# Reading a nanobody interface on ribosomal protein uL23

The site on this target poses a problem of mixed chemistry. Leucine and phenylalanine side chains lie near exposed backbone groups and charges of both signs, so a binder has to cover nonpolar surface without leaving polar groups unpartnered. The target is large ribosomal subunit protein uL23 from Methylococcales, possibly a single domain of it, and the binder is a 112-residue nanobody.

Target sequence: MKKLDYTRVVLGTVVSEKSMRINELNKQIVLKVDKRSTKSCIKNAVEKLFEVKVKSVHVLNMTGKTKRAGRVLRKKPDWKKAYIILQPGYDIDFTG

Starting nanobody: EVQLVESGGGLVQAGGSLRLSCVASGIDLRNRNVAWYRQPPGNERDWVATILLKNPEYADSVKGRFTVSRDNAKNTLYLQMNSLEPEDTATYYCWDAFNGIWGQGTLVTVSS

Here is the predicted structure of the unmutated complex.
């Protein structure tokens, strides 16, 4: 198995006023993940990428936005929003 | 909309060092899983390194020799390549995982 599989699951972080408040209040982390990933796959990827232990994963499917670029419509890729709660004693520096 | 432009490639002798740059526009690199890949002549693209937030990961073949980093002020991804070997000869590409977008590539040639 190539190492790439777990490094391709997490696409990026979700940064918004809401997600930052959730992190500050509840220590929840909000990530963009591959639409095909499962909760188990996401848990494994997060644990390996950040060297943490995950308590729970909740997901929400997100439809890619259609964007107008001049006279052309382009649909952005679909993705999954993941809400991650870490086991006690673990943290991820969200403010890179 | 998202654009990645690689630079810093060139000819270097074995044992030498080189730093590649990937300038991003249309995205904020802090929030993205961004990676370096390389394509040796006549071969498929191979993963080299990935960085998300402050957490880098490396292919075994480059671990200890290459360092990926990010300059948020310049929105630029770097790949510091040390102890270069002829096997590192390839076109190096920057990749944005979310959009599936590649840069145009920068050629690195390592001579013996």
């Amino acid at each position: 198995m190539k190492k790439l599989d777990y490094t391709r699951v997490v696409l990026g972080t979700v940064v918004s006023e809401k997600s930052m408040r959730i992190n500050e209040l509840n220590k929840q982390i909000v990530l963009k993940v591959d639409k095909r990933s499962t909760k188990s796959c996401i848990k494994n990827a997060v644990e390996k990428l950040f060297e943490v232990k995950v308590k729970s994963v909740h997901v929400l499917n997100m439809t890619g936005k259609t964007k107008r670029a001049g006279r052309v419509l382009r649909k952005k890729p679909d993705w999954k929003k993941a809400y991650i709660i870490l086991q006690p004693g673990y943290d991820i520096d969200f403010t890179g | 909309e998202v654009q990645l432009v690689e630079s810093g490639g060139g000819l270097v002798q074995a044992g030498g060092s080189l730093r590649l740059s990937c300038v991003a526009s249309g995205i904020d690199l802090r929030n993205r899983n961004v990676a370096w890949y390389r394509q040796p002549p006549g071969n498929e693209r191979d993963w080299v390194a990935t960085i998300l937030l402050k957490n880098p990961e490396y292919a075994d073949s480059v671990k200890g020799r290459f360092t990926v980093s990010r300059d948020n002020a310049k929105n630029t991804l770097y790949l510091q390549m040390n102890s270069l070997e002829p096997e590192d000869t390839a076109t190096y590409y920057c990749w944005d995982a979310f959009n599936g977008i590649w840069g145009q590539g920068t050629l690195v040639t390592v001579s013996s």

Every structure and every effect on binding here is computed, and none is measured. Residues are numbered sequentially along each chain, without an antibody numbering scheme. Mutations are always in the nanobody, and each design is built on and compared with the best design so far.

In the starting model, CDR1 pairs with the backbone of target L11 and T13, CDR2 covers target F50 and F94, and CDR3 rests against target R8, L11 and K32.

## 1. What do L52→D and N55→L do in CDR2?

Prediction: The pair is deleterious. Both original residues pack against target F50, and L52 also meets target V10. The mutant has no reliable docked position. A carboxylate may be costly on this nonpolar surface, though the new leucine could share the blame.

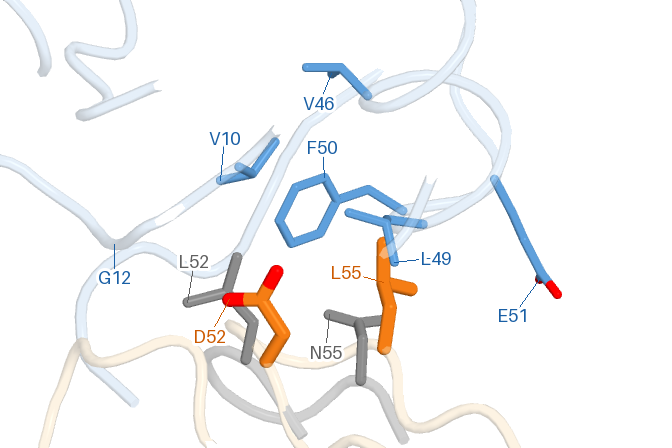
L52→D and N55→L are laid onto the earlier pose near target V10, L49 and F50, with old side chains gray, new ones orange and target residues blue. The close-ups each come from a single predicted structure, whose polar contacts are dashed; some don't hold up in repeat predictions, and the text doesn't count them.

## 2. How do the CDR2 mutations N55→P and Y58→R fare?

Prediction: Binding is unchanged. N55 lies against target F50 and Y58 grazes target K3, whereas neither replacement makes a lasting contact. The nanobody shifts, losing the salt bridge from K54 to target D93 but gaining packing on target L49, which may compensate.

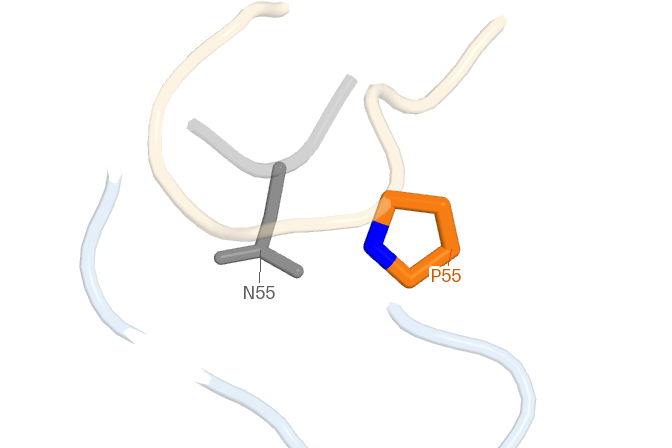
N55→P is shown with the old binder laid onto the new pose and no target residue close enough to draw.

## 3. What follows from D28→T and N31→Y in CDR1?

Prediction: The pair is neutral. Position 28 stays clear of the target. Tyrosine gives up one of N31's hydrogen bonds to target T13 but keeps the backbone pairing and the packing on target V15. Backbone bonds can survive a change of side chain, which may explain the tolerance.

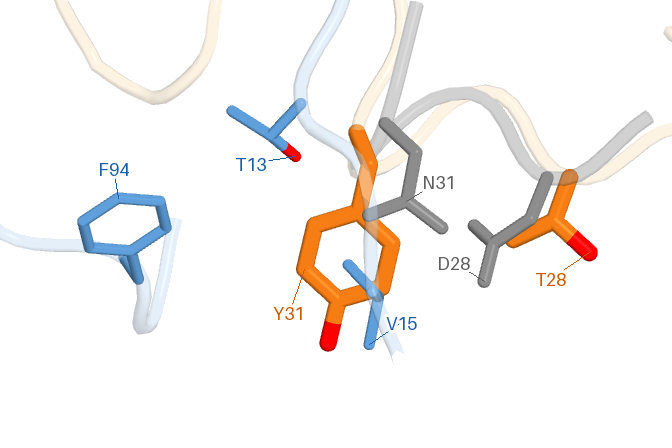
D28→T and N31→Y are shown with target T13, V15 and F94.

## 4. What about R32→L in CDR1 with A97→I in CDR3?

Prediction: This design ranks lower. R32 sits near the like charge of target K32, and A97 just reaches target L11. Leucine removes that charge, yet the mutant finds no convincing placement. Crowding by the branched isoleucine is one possible cause.

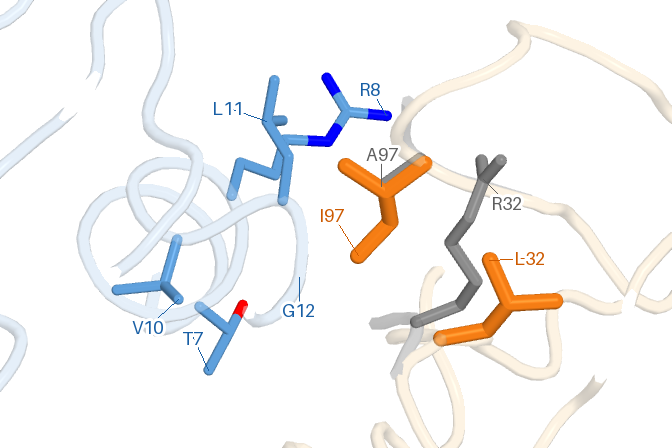
R32→L and A97→I are laid onto the earlier pose near target R8, L11 and G12.

## 5. How does N33→W in CDR1 fare with L52→M in CDR2?

Prediction: The mutations are expected to reduce affinity. N33 hydrogen-bonds to the backbone of target T7, V10 and L11, while L52 covers target V10 and F50. The mutant cannot be docked with confidence. Tryptophan probably cannot reproduce the small amide's bonds, although methionine's part is unresolved.

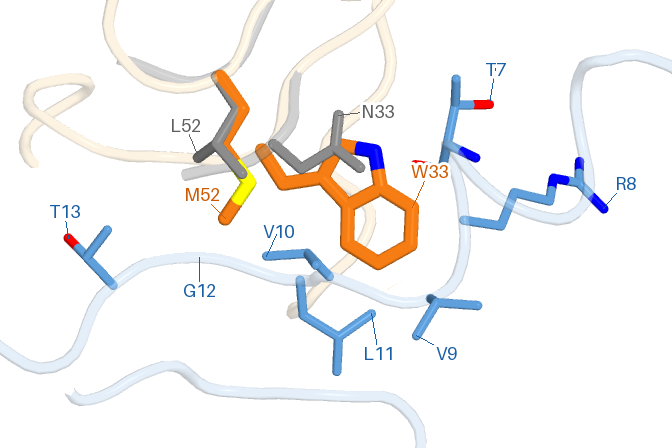
N33→W and L52→M are laid onto the earlier pose near target T7, V10 and L11.

## 6. What do L52→F and E57→W do in CDR2?

Prediction: Binding stays about level. Phenylalanine keeps leucine's contacts and adds target G12 and T13. Tryptophan reaches target L49 but forfeits E57's hydrogen bond to target Y6, and framework W47 loses target L4. Gains and losses may cancel.

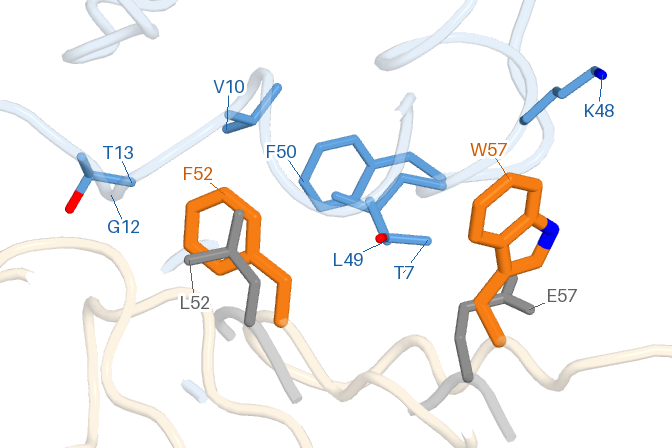
L52→F and E57→W are shown with target T7, V10, L49 and F50.

## 7. What does L53→E do in CDR2?

Prediction: This mutation impairs binding. L53 packs against target T13, F50 and F94, and with glutamate the complex has no dependable arrangement. The likely cost is placing a charge against aromatic rings, near the acidic target D93.

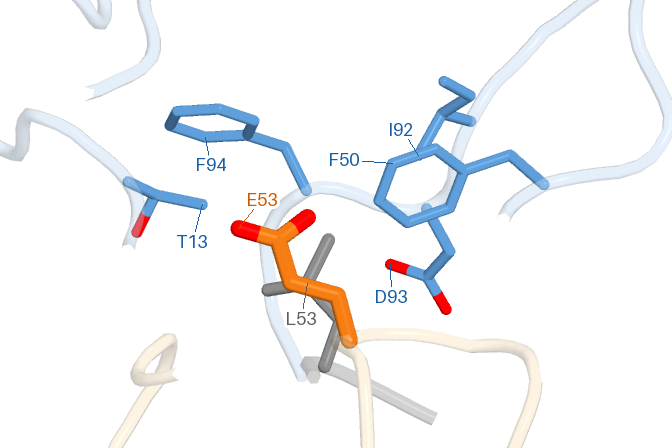
L53→E is laid onto the earlier pose near target T13, F50, D93 and F94.

## 8. What about R32→W in CDR1 with L53→V in CDR2?

Prediction: The effect is neutral. Tryptophan replaces the like-charge approach to target K32 with packing, while F98 loses its own contact there. Valine lets go of target T13 but holds target F50 and F94, suggesting that nonpolar character matters more than length at 53.

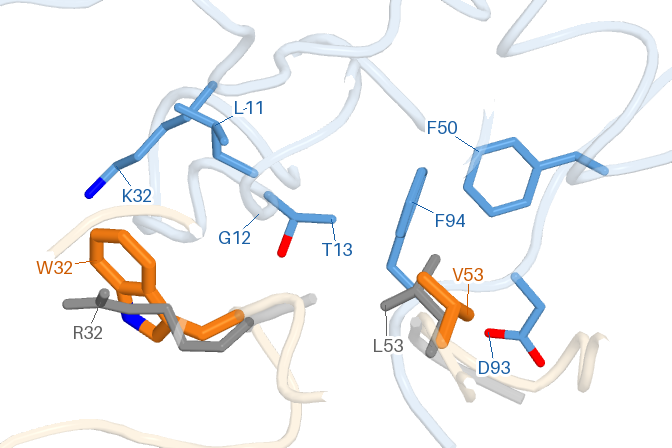
R32→W and L53→V are shown with target K32, F50 and F94.

## 9. How does N33→Y in CDR1 fare with F98→I in CDR3?

Prediction: Binding is reduced. The mutations replace the amide that bonds to the target backbone and the ring that covers target L11, K32 and W79. No trustworthy pose results. Both aromatic replacements of N33 accompany a drop, but neither is tested alone.

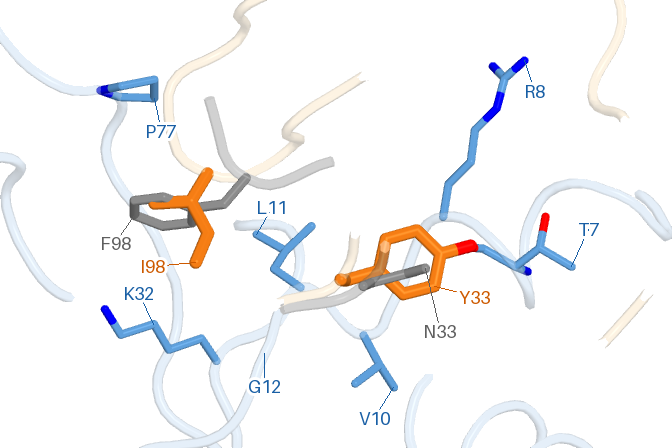
N33→Y and F98→I are shown with target T7, V10, L11 and K32.

## 10. What follows from N31→Y in CDR1 with E57→K in CDR2?

Prediction: The pair is beneficial, and this becomes the best design so far. Y31 retains the backbone pairing with target T13 and the packing on target V15. E57 contacts target Y6 and T7, whereas lysine forms a salt bridge with target E51, hydrogen-bonds to the backbone of target K48 and lies along target L49. Its long, positive side chain seems well suited here, though the two mutations are not separated.

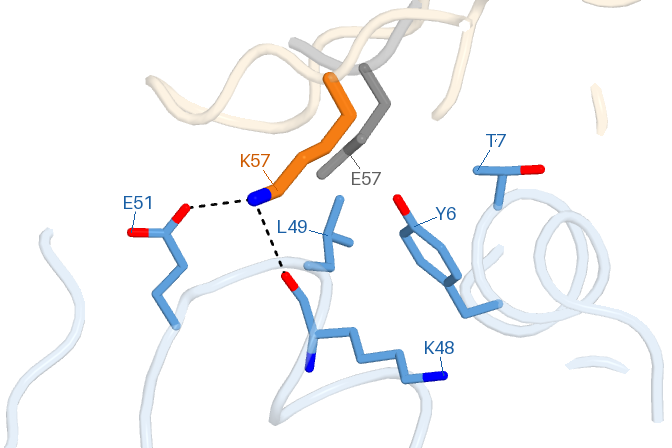
E57→K is shown with target Y6, T7, K48, L49 and E51.

## 11. What do N55→S and K57→R do in CDR2?

Prediction: Binding is unchanged, so N55 and K57 stay. Serine keeps the contact with target F50 and adds a hydrogen bond to the backbone of target L49. Arginine preserves lysine's interactions, including the salt bridge to target E51, so either positive residue appears to serve.

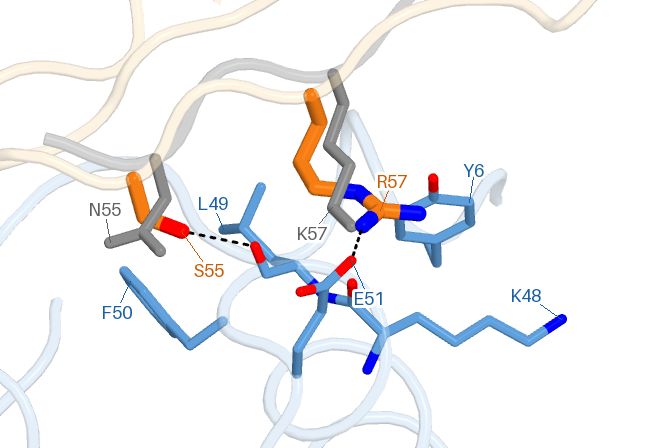
N55→S and K57→R are shown with target K48, L49, F50 and E51.

## 12. How do A97→G and G100→D fare in CDR3?

Prediction: They are expected to enhance affinity, and both are carried forward. A97 packs on target L11, which glycine only brushes, and position 100 has no lasting contact either way. Y31 gains a backbone hydrogen bond to target T13, while L52 loses target V10 and F98 loses target L11. These contacts do not clearly explain the gain, and a change in loop shape is only a possibility.

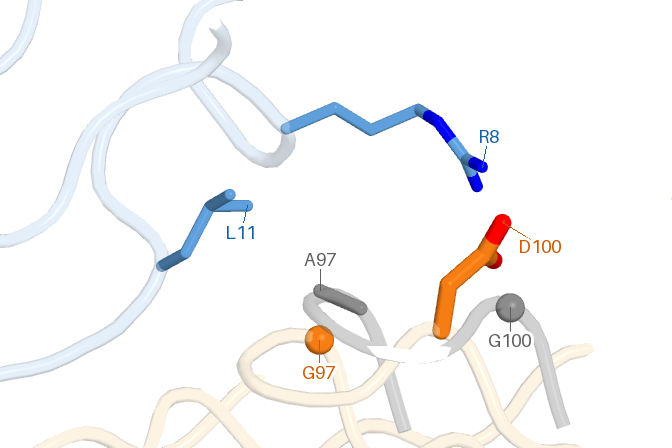
A97→G and G100→D are shown with target R8 and L11.

## 13. What about Y31→H in CDR1 with L52→Y in CDR2?

Prediction: The design ranks lower. Histidine keeps the backbone pairing with target T13 but loses another bond to it and the packing on target V15. Y52 adds hydrogen bonds to target G12 and T13, while L53 loses target T13 and N55 loses target F50. The new bonds may not repay the lost packing, and either mutation could be responsible.

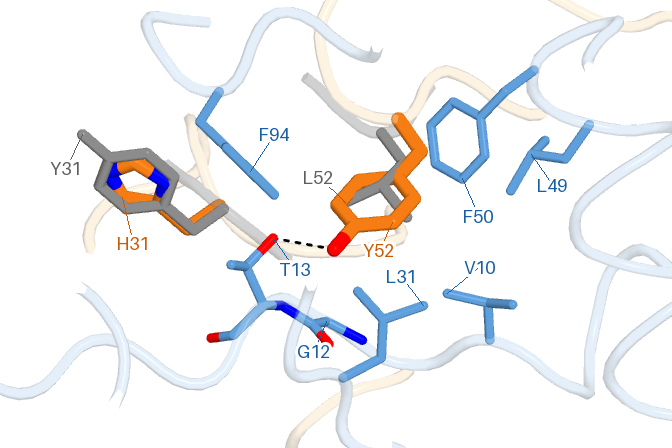
Y31→H and L52→Y are shown with target G12, T13, L49 and F50.

## 14. What does R32→H do in CDR1?

Prediction: Binding is improved, and H32 joins the best design so far. Arginine and histidine both only skim target L11 and G12, so direct contacts do not explain it. Elsewhere, F98 regains target L11 and K54 packs on target D93, while L53 loses target T13. A shorter, mostly uncharged residue may let its neighbors settle.

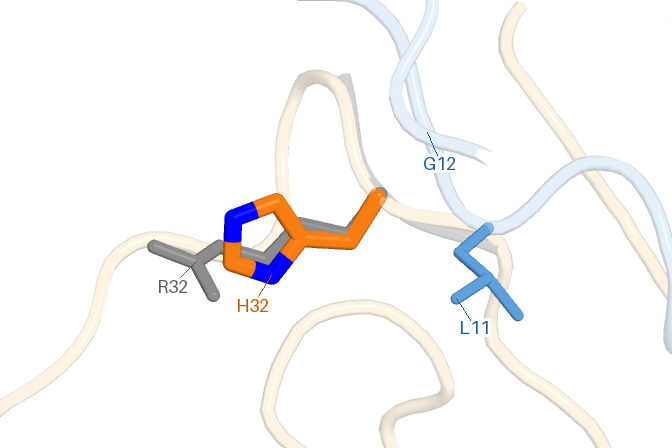
R32→H is shown with target L11 and G12.

## 15. What follows from V34→T in CDR1 with N55→S in CDR2?

Prediction: The pair is neutral. Neither residue at 34 engages the target, and serine meets target F50 as asparagine does. K54 loses its packing on target D93 with no evident penalty.

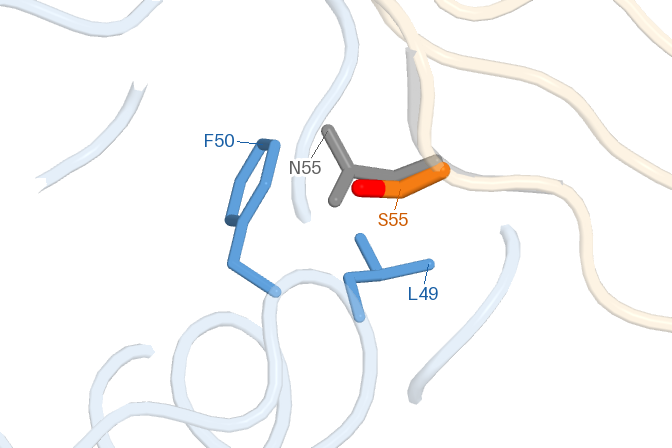
N55→S is shown with target L49 and F50.

## 16. What does N55→S do alone?

Prediction: The design ranks about the same. Serine again holds target F50, L53 gains contact with that ring, and K54 stops packing on target D93. The asparagine amide appears dispensable.

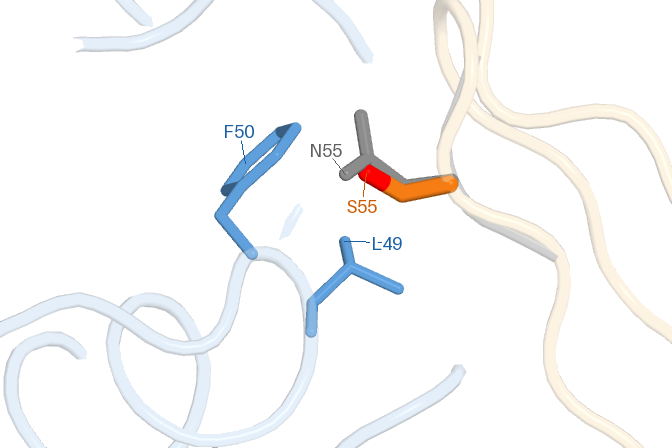
N55→S is shown beside target L49 and F50.

## 17. What does V34→T do alone?

Prediction: Binding is unchanged. Threonine resembles valine in shape and likewise makes no persistent target contact. Framework R70 gains a hydrogen bond to the backbone of target G96, while K54 loses packing on target D93.

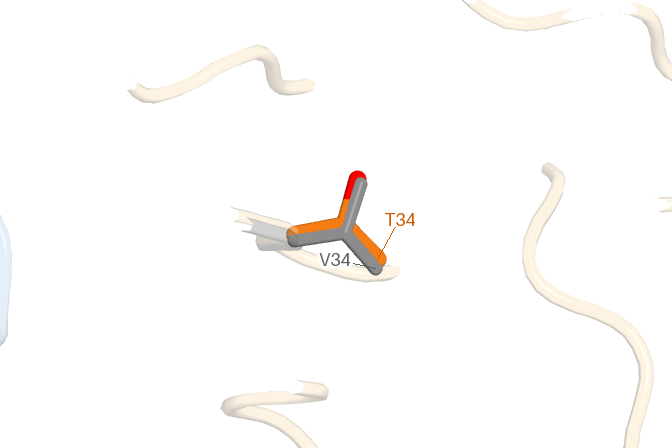
V34→T is shown with no target residue close enough to draw.

## 18. How do N55→S and P56→R fare in CDR2?

Prediction: The effect is neutral, and neither is kept. Serine retains target F50 and adds packing and a hydrogen bond at target L49. Arginine, like proline, finds no partner. L52 and L53 gain some packing, but K54 loses its hydrogen bond to target T95, perhaps offsetting the gains.

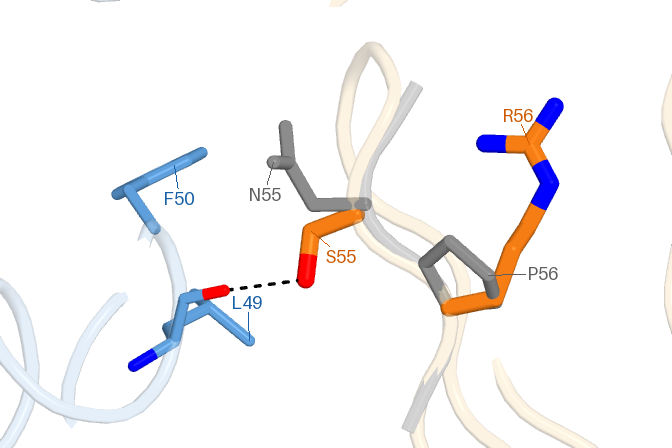
N55→S and P56→R are shown with target L49 and F50.

## What this target wants from a binder

Design 14 is the best overall, carrying N31→Y, R32→H, E57→K, A97→G and G100→D. It ranks far higher than the start in predicted binding, with moderate confidence in the modelled interface.

Final nanobody: EVQLVESGGGLVQAGGSLRLSCVASGIDLRYHNVAWYRQPPGNERDWVATILLKNPKYADSVKGRFTVSRDNAKNTLYLQMNSLEPEDTATYYCWDGFNDIWGQGTLVTVSS

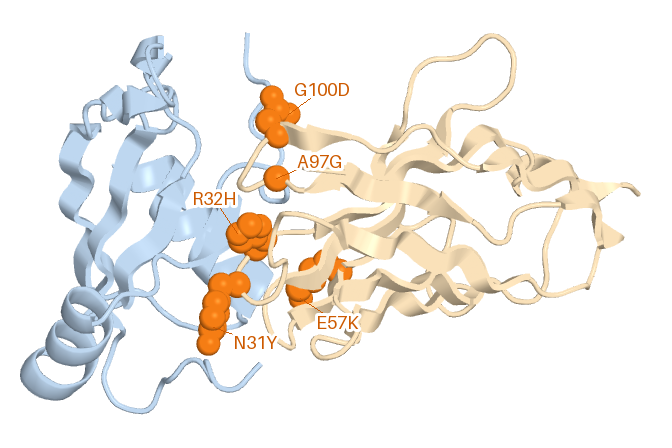
The final complex shows the target in pale blue, the nanobody in pale orange and the side chains that differ from the start as orange spheres.

The predictions favor a binder that pairs with the target's backbone, through Y31 at target T13 and through N33 and F98 at target L11. The small amide of N33 also bonds to target T7 and V10, and the ring of F98 covers target L11, G12 and K32. Y37 and W95 hold target R8.

In CDR2, they favor nonpolar residues at 52 and 53 against target L49, F50 and F94. Positive charges flank these, with K54 at target D93 and lysine or arginine at 57 facing target E51. Position 55 accepts asparagine or serine. Histidine is preferred over arginine at 32, while G97 and D100 are supported only as a pair.

The clearest thing to avoid is an acidic residue at 53. Aspartate or tyrosine at 52, aromatic residues at 33, and isoleucine at 97 or 98 also appear in lower-ranked designs, though always alongside another mutation.